Nanobody design against an SRPBCC family protein

The target was an SRPBCC family protein from unclassified Gemmatimonadota. Its binding site lay across several strands and neighbouring loops, where nonpolar patches alternate with charged side chains.

Target sequence: MDGGEPGDPRLTARRRRATLPPPMRPVSHTVIHPVAAPIERVFAVLTDPARIAQWLPGCGGVESPVPLRKGVRFKARFGNRETEFEVVDFAPPTAFGLVERGERNGWKTLFRLDETAGSTAVTVRDVWAPRSVLAWLRGRLREKRQVESQLEAILANVRKLLAP

Starting nanobody: QVQLVESGGGLVQPGGSLRLSCAASGFTLSRYTMSWVRQAPGEGFEWVSSILSSGVTYDGDSAKGRFTTSRDDAKNTLYLQMSNLQPEDTGVYYCATRASAWFDLESDSWGQGTQVTVSS

Backbone model:
Amino acid sequence: MDGGEPGDPRLTARRRRATLPPPMRPVSHTVIHPVAAPIERVFAVLTDPARIAQWLPGCGGVESPVPLRKGVRFKARFGNRETEFEVVDFAPPTAFGLVERGERNGWKTLFRLDETAGSTAVTVRDVWAPRSVLAWLRGRLREKRQVESQLEAILANVRKLLAP
Amino acid sequence: QVQLVESGGGLVQPGGSLRLSCAASGFTLSRYTMSWVRQAPGEGFEWVSSILSSGVTYDGDSAKGRFTTSRDDAKNTLYLQMSNLQPEDTGVYYCATRASAWFDLESDSWGQGTQVTVSS
């Protein structure tokens, strides 16, 4: 009764034991902006726990027992809620990545910094792996503008913090 | 056409040294941040080091005190001098314009990698 693969060419590579839905292709949204500051200063603002609430929208405060580096977990307050993040990418001064634990477990926010003539090109990307085709479609149709708007706000806040 | 070619890997005994090279063509290497990353069998990528366009270098925890990243702008070539190699340093070493497996920007380039094997 374990019938053949579905007719969809993208699903023909699924293994026979894949009765659970395979992971969908990740949904990602990316924003890029220049920041008029040296790369080390931009990285320091992004990774300093004392400064995260100043650029992360809706964040009222951050608690970290140690300086951030790969594998460190820290807590951030959003109104009456507390969210735990884990640092999943840390290559100073060029890369910094977080994954949100809890409600949106597996939702990643990734920063890449590139040096450009005394300024920094900052790329921020949200990545999420939906659990079904329906969730994937909903994410692309409903969350795109919302996610992009949040990424734009992050970069606008970073630029403001580093403005002379 | 952008191309990165790593070389200089091989088999060494624990405590040994190797110098890896990454020859770049199709772009000026010194205008970009360049990174060394490595991948052990069955593992994800690990950031080893970076060198900024300014020439300033940054080392990951695994590289501090043992590896030195440098650049020869006239030869358009990136280097990784590795010393005191240990079995846990075994893997494929890549030069790239990224330090994370999570970005796939149009400007990113990877070499084919060069194998480093520590132990018999």
């Amino acid at each position: 009764m374990d019938g053949g693969e579905p007719g969809d060419p993208r699903l023909t590579a699924r293994r026979r034991r894949a009765t659970l839905p395979p992971p969908m292709r990740p949904v990602s949204h990316t924003v890029i902006h220049p920041v008029a500051a040296p790369i080390e200063r931009v990285f320091a603002v992004l990774t300093d726990p004392a400064r995260i609430a100043q650029w992360l929208p809706g964040c009222g405060g951050v608690e970290s027992p140690v300086p951030l580096r790969k594998g460190v977990r820290f807590k951030a307050r959003f109104g009456n809620r507390e969210t735990e993040f884990e640092v999943v990418d840390f290559a100073p001064p060029t890369a910094f990545g977080l994954v949100e634990r809890g409600e949106r477990n597996g939702w990643k926010t990734l920063f890449r910094l590139d040096e450009t003539a005394g300024s920094t090109a900052v790329t921020v990307r949200d990545v999420w792996a939906p659990r079904s085709v329906l969730a994937w479609l909903r994410g692309r149709l409903r969350e795109k503008r919302q996610v992009e708007s949040q990424l734009e706000a992050i970069l606008a806040n970073v630029r403001k913090l580093l403005a002379p | 056409q952008v191309q990165l070619v790593e070389s200089g890997g091989g088999l060494v005994q624990p405590g040994g040294s190797l110098r890896l090279s990454c020859a770049a063509s199709g772009f000026t290497l010194s205008r970009y941040t360049m990174s060394w990353v490595r991948q052990a069998p069955g593992e994800g990528f690990e950031w080893v080091s970076s060198i900024l366009s300014s020439g300033v270098t940054y080392d990951g925890d695994s590289a501090k005190g043992r590896f030195t990243t440098s650049r020869d702008d006239a030869k358009n070539t990136l280097y990784l001098q590795m010393s005191n190699l240990q079995p846990e340093d075994t893997g494929v070493y890549y030069c790239a314009t990224r330090a994370s497996a999570w970005f796939d920007l149009e400007s990113d380039s990877w070499g084919q990698g060069t194998q480093v094997t520590v132990s018999s």

All structures and outcomes here were predicted by a model, and none came from an experiment. Numbering is sequential along each chain and follows no antibody scheme.

In the starting design, the binder's W47, L52 and Y58 covered the target's A91 to P93 stretch, and S53 and S54 hydrogen-bonded to target E115. CDR3 reached target D89, L110 and R112.

1. A99L, in CDR3, scored below the starting design and was dropped. The alanine had only grazed target D89, A91, T94 and A95, and with leucine the binder could not be placed reliably. There may have been too little room for a larger side chain.

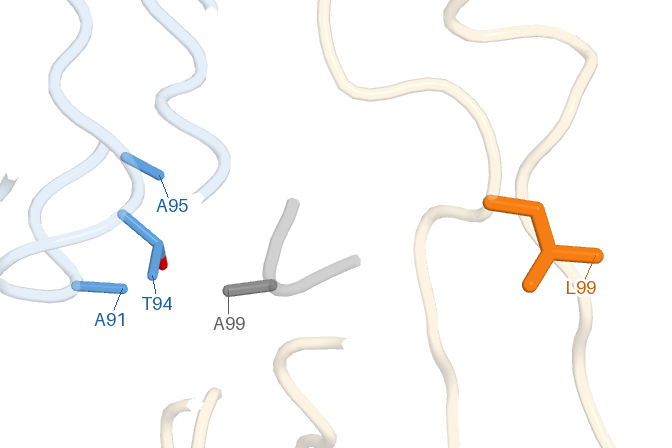
A99L laid onto the earlier pose near target A91, T94 and A95, with the old side chain gray, the new one orange and target residues blue. These views use one predicted model apiece and draw its polar contacts as dashes; the description keeps to bonds found in a majority of the models.

2. S50N, in CDR2, scored above the starting design and became the best design so far. Serine had just brushed target T94, whereas asparagine hydrogen-bonded to T94 and the backbone of A91 and P92, and rested against P93. Its longer amide side chain probably reached polar groups that serine could not. The pose shifted, adding hydrogen bonds from binder T33 to target E115 and contact between binder L52 and target E40.

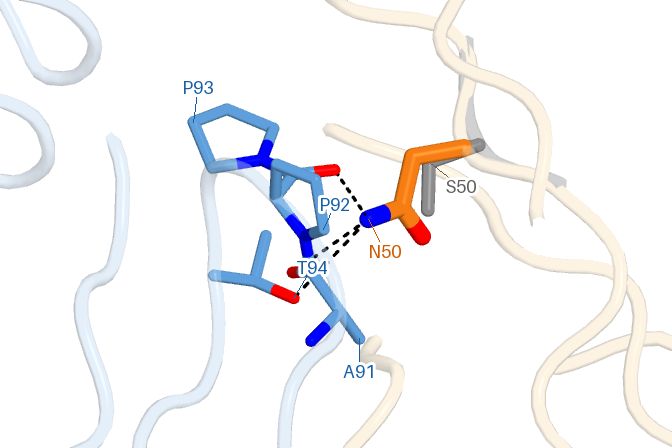
S50N near target A91, P92, P93 and T94, with the old binder laid onto the new pose.

3. Y58E, in CDR2, scored far below the best design so far. The tyrosine had hydrogen-bonded to target E40 and lain against E40, P92 and P93, while the variant had no dependable pose. Losing the ring and bringing a negative charge near E40 were both plausible causes. Y58 stayed.

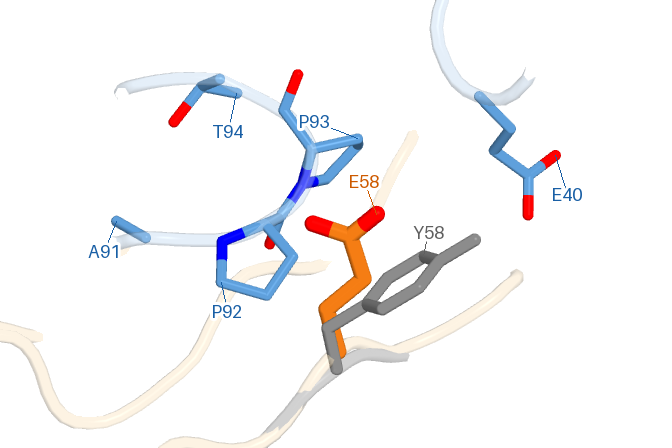
Y58E laid onto the earlier pose near target E40, P92 and P93.

4. With W102Y, in CDR3, the variant scored above the best design so far and replaced it. Tryptophan had contacted target L110, F111, R112 and R125. In a shifted pose, tyrosine kept L110 and met V88, D89 and K108, a partly charged patch that may have suited its smaller, hydroxyl-bearing ring.

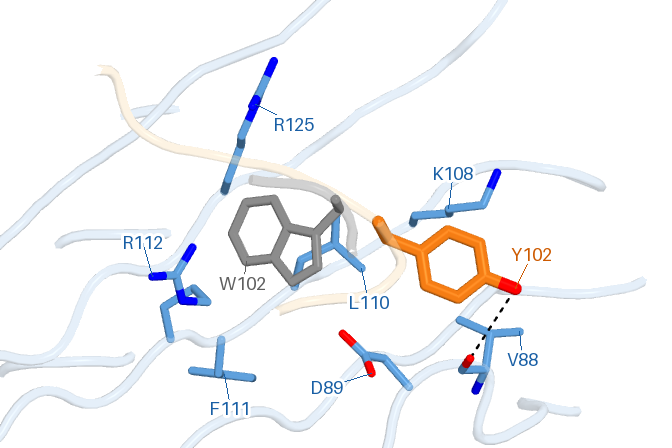
W102Y with target V88, D89, K108, L110, R112 and R125.

5. F103Y, in CDR3, scored about level with the best design so far and was not kept. Phenylalanine had nestled among target L110, F111, R112, T123 and R125, but the pose moved and tyrosine retained only R112. The contacts did not explain why this cost so little.

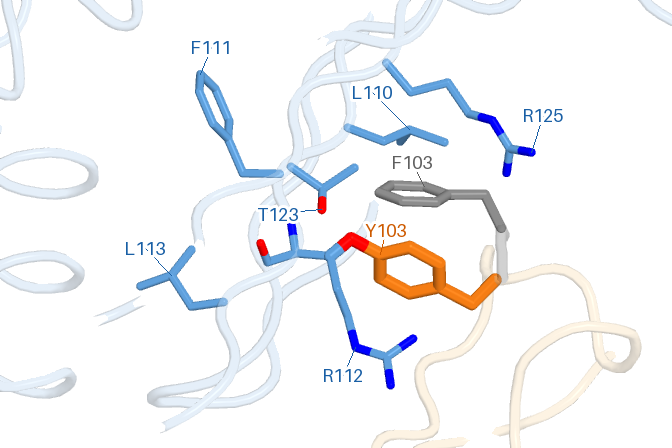
F103Y with target L110, F111, R112, T123 and R125.

6. R98K, in CDR3, scored far below the best design so far and was discarded. Arginine had formed a salt bridge with target D114 and lain against R112 despite their like charges. Lysine only skimmed both, and the pose changed. Positive charge alone was apparently insufficient without arginine's reach and flat guanidinium group.

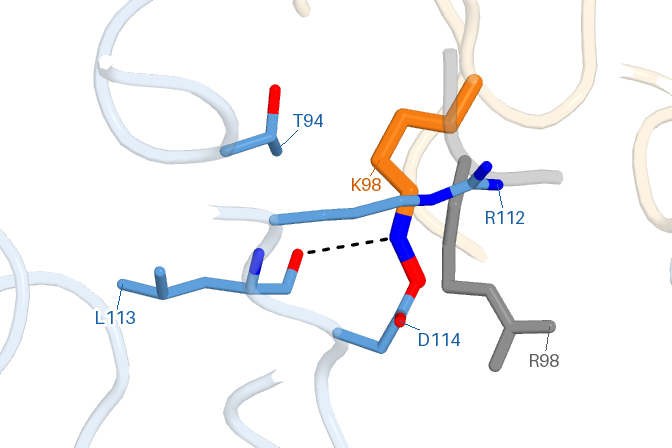
R98K with target R112 and D114.

7. The CDR3 edit D108G scored above the best design so far and was carried forward. It exchanged a salt bridge with target R112 for faint contact with A13 and R14, and binder L52 lost its contact with target E115. These losses did not account for the gain, though glycine may have let the loop settle more easily.

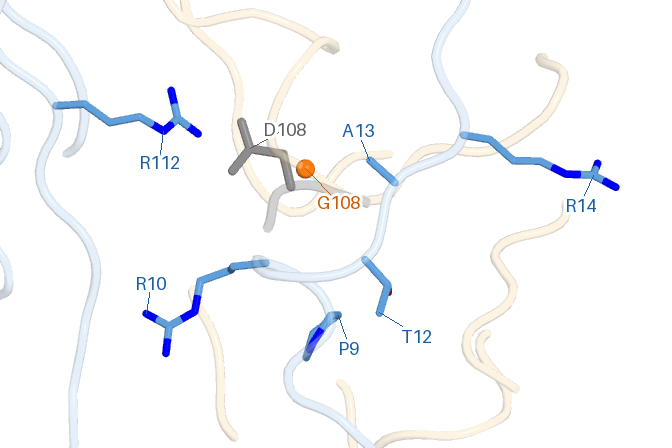
D108G with target A13, R14 and R112.

8. T97P, at the base of CDR3, scored far below the best design so far and was set aside. Threonine had leaned on target P9, while proline found no consistent partner in a shifted pose. Binder D61 and D104 gained salt bridges to target R69 and R112 respectively, and binder W47 met target F90. However, binder Y58 lost its hold on target E40, and binder T33 lost its backbone hydrogen bond to target E115. Those losses may have outweighed the gains.

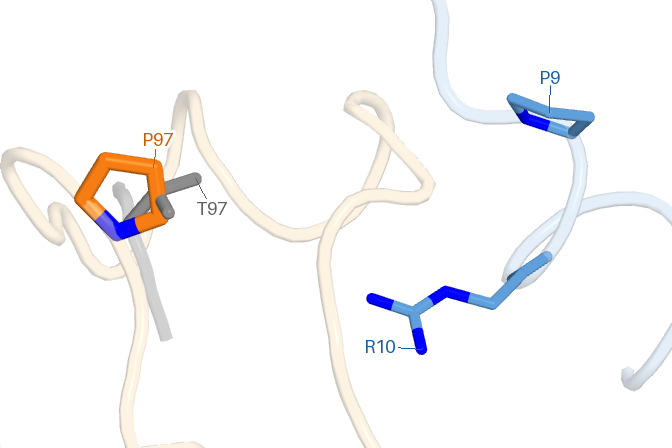
T97P with target P9 and R10.

9. T97E, at the same position, scored below the best design so far, so threonine remained. Glutamate also gave up target P9 without a lasting replacement, and the pose moved. A new salt bridge between binder D61 and target R69 was apparently too little compensation.

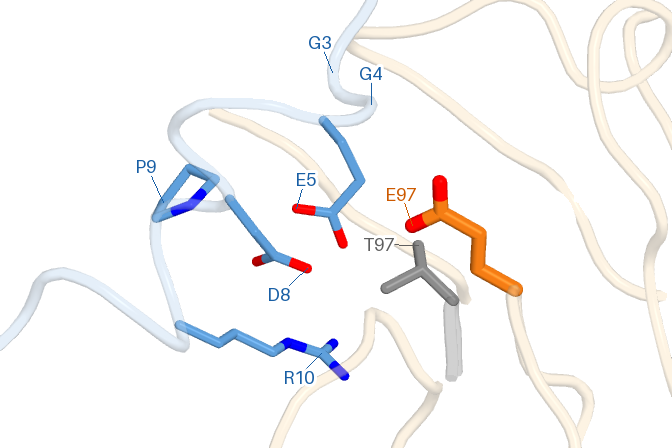
T97E with target E5, D8, P9 and R10.

10. Y32F in CDR1, together with T97P and L105D in CDR3, scored above the best design so far, and all three edits were kept. F32 lay against target D8, P9 and R10, as the tyrosine had. P97 held the threonine's contact with target P9 and added R10, and binder V2 reached target G7. L105 had scarcely met target R15, whereas the negatively charged D105 formed a salt bridge with target R125. No single edit could be credited, but since T97P alone had scored far below the same parent, its effect seemed to depend on its companions.

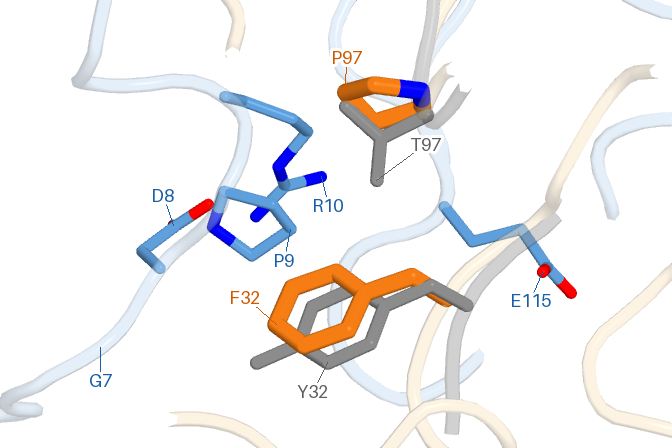
Y32F and T97P with target G7, D8, P9 and R10.

11. S107Y, in CDR3, scored on a par with the best design so far and was not adopted. Serine had made glancing contact with target R10, T12, A13 and R112, and tyrosine made none that persisted. The position probably contributed little to the interface.

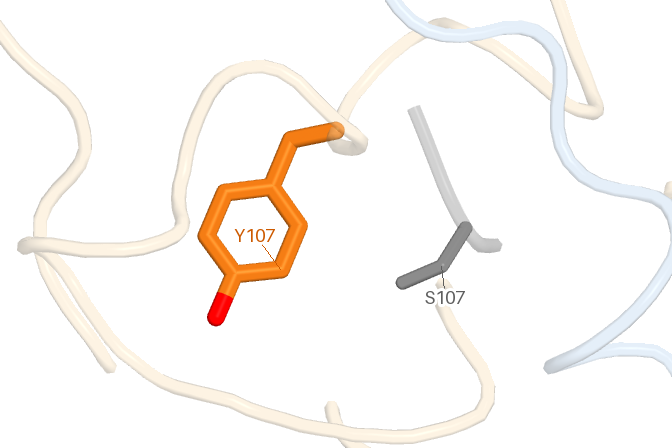
S107Y with the old binder laid onto the new pose and no target residue near enough to draw.

12. The variant with A101L, in CDR3, scored far below the best design so far and was dropped. The residue's backbone hydrogen bond switched from target D89 to R112 as the pose shifted. Binder V2 lost target G7, and binder F32 and P97 both lost target R10. Leucine's bulk may have displaced the loop and disturbed these distant contacts.

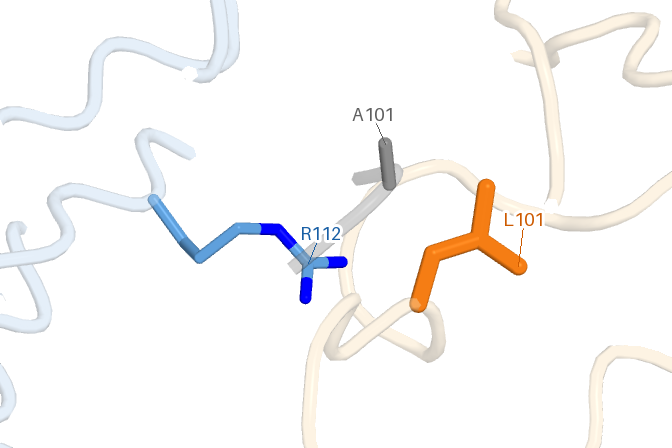
A101L near target R112, with the old binder laid onto the new pose.

13. A101P, at the same position, scored above the best design so far and took its place. Proline, which has no backbone NH, gave up the hydrogen bond to target D89 and touched it only lightly. Elsewhere, binder G26 gained a backbone-to-backbone hydrogen bond with target G7. The bond to D89 thus looked dispensable, and a compact ring may have steadied a loop shape that leucine upset.

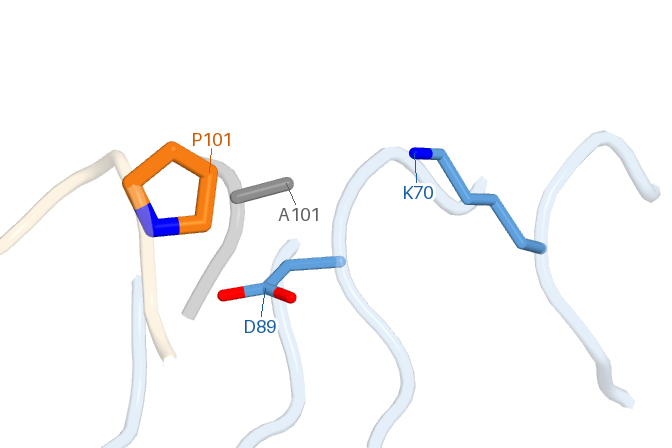
A101P with target K70 and D89.

14. S109F, at the end of CDR3, scored below the best design so far and was not retained. Serine's backbone had hydrogen-bonded to that of target P9. Phenylalanine made no stable contact, the pose shifted, and the bond between binder G26 and target G7 disappeared. A large ring probably hindered the close approach of the target's N-terminal segment.

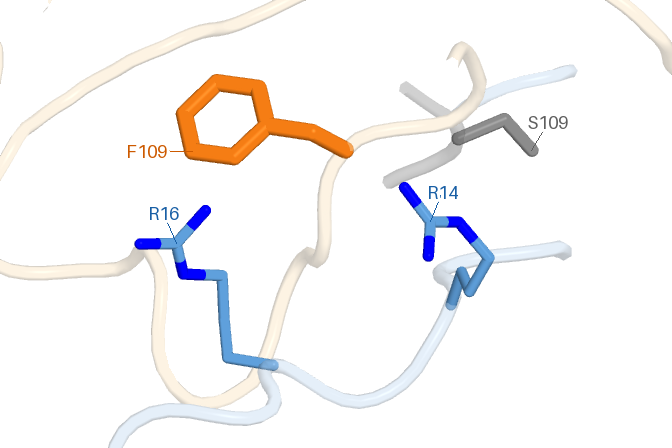
S109F near target R14 and R16, with the old binder laid onto the new pose.

15. L52F, in CDR2, scored far below the best design so far, and leucine stayed. It had fitted against target E40 and P93, whereas the variant yielded no trustworthy pose. The space was perhaps too tight for a rigid aromatic ring.

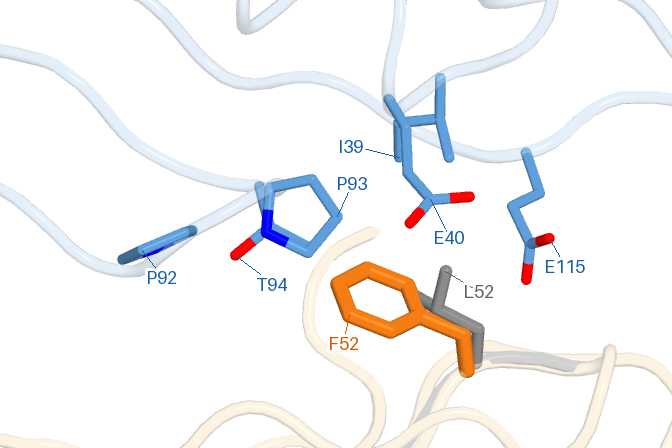
L52F laid onto the earlier pose near target E40, P93 and E115.

The best design overall was variant 13, which carried Y32F, S50N, T97P, A101P, W102Y, L105D and D108G. It scored far above the starting design, and its interface was predicted with confidence.

Final sequence: QVQLVESGGGLVQPGGSLRLSCAASGFTLSRFTMSWVRQAPGEGFEWVSNILSSGVTYDGDSAKGRFTTSRDDAKNTLYLQMSNLQPEDTGVYYCAPRASPYFDDESGSWGQGTQVTVSS

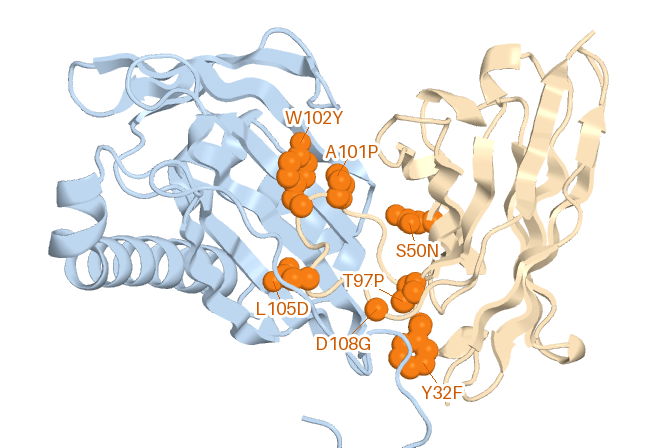
The final complex, with the target pale blue, the binder pale orange and side chains that differ from the start as orange spheres.

Around the target's A91 to T94 stretch and E40, the predictions favored a close fit from binder CDR2: an amide at 50, leucine at 52 and tyrosine at 58. Binder W47 added an aromatic surface, and T33 and S53 hydrogen-bonded to target E115, though none of these three was edited.

Along the target's strands, they favored arginine at binder 98 for target D114, tyrosine at 102 beside target L110, and either phenylalanine or tyrosine at 103. The acidic binder residues D105 and E106 paired with target R125, and E106 also with R112, while binder F32 and P97 lay against target P9 and R10. D105, F32 and P97 were favored only as a set.

Elsewhere in CDR3, the predictions favored compact residues: alanine at 99, proline at 101, glycine at 108 and serine at 109. They disfavored leucine at 99 or 101, phenylalanine at 52 or 109, glutamate at 58 or 97, lysine at 98, and proline at 97 on its own.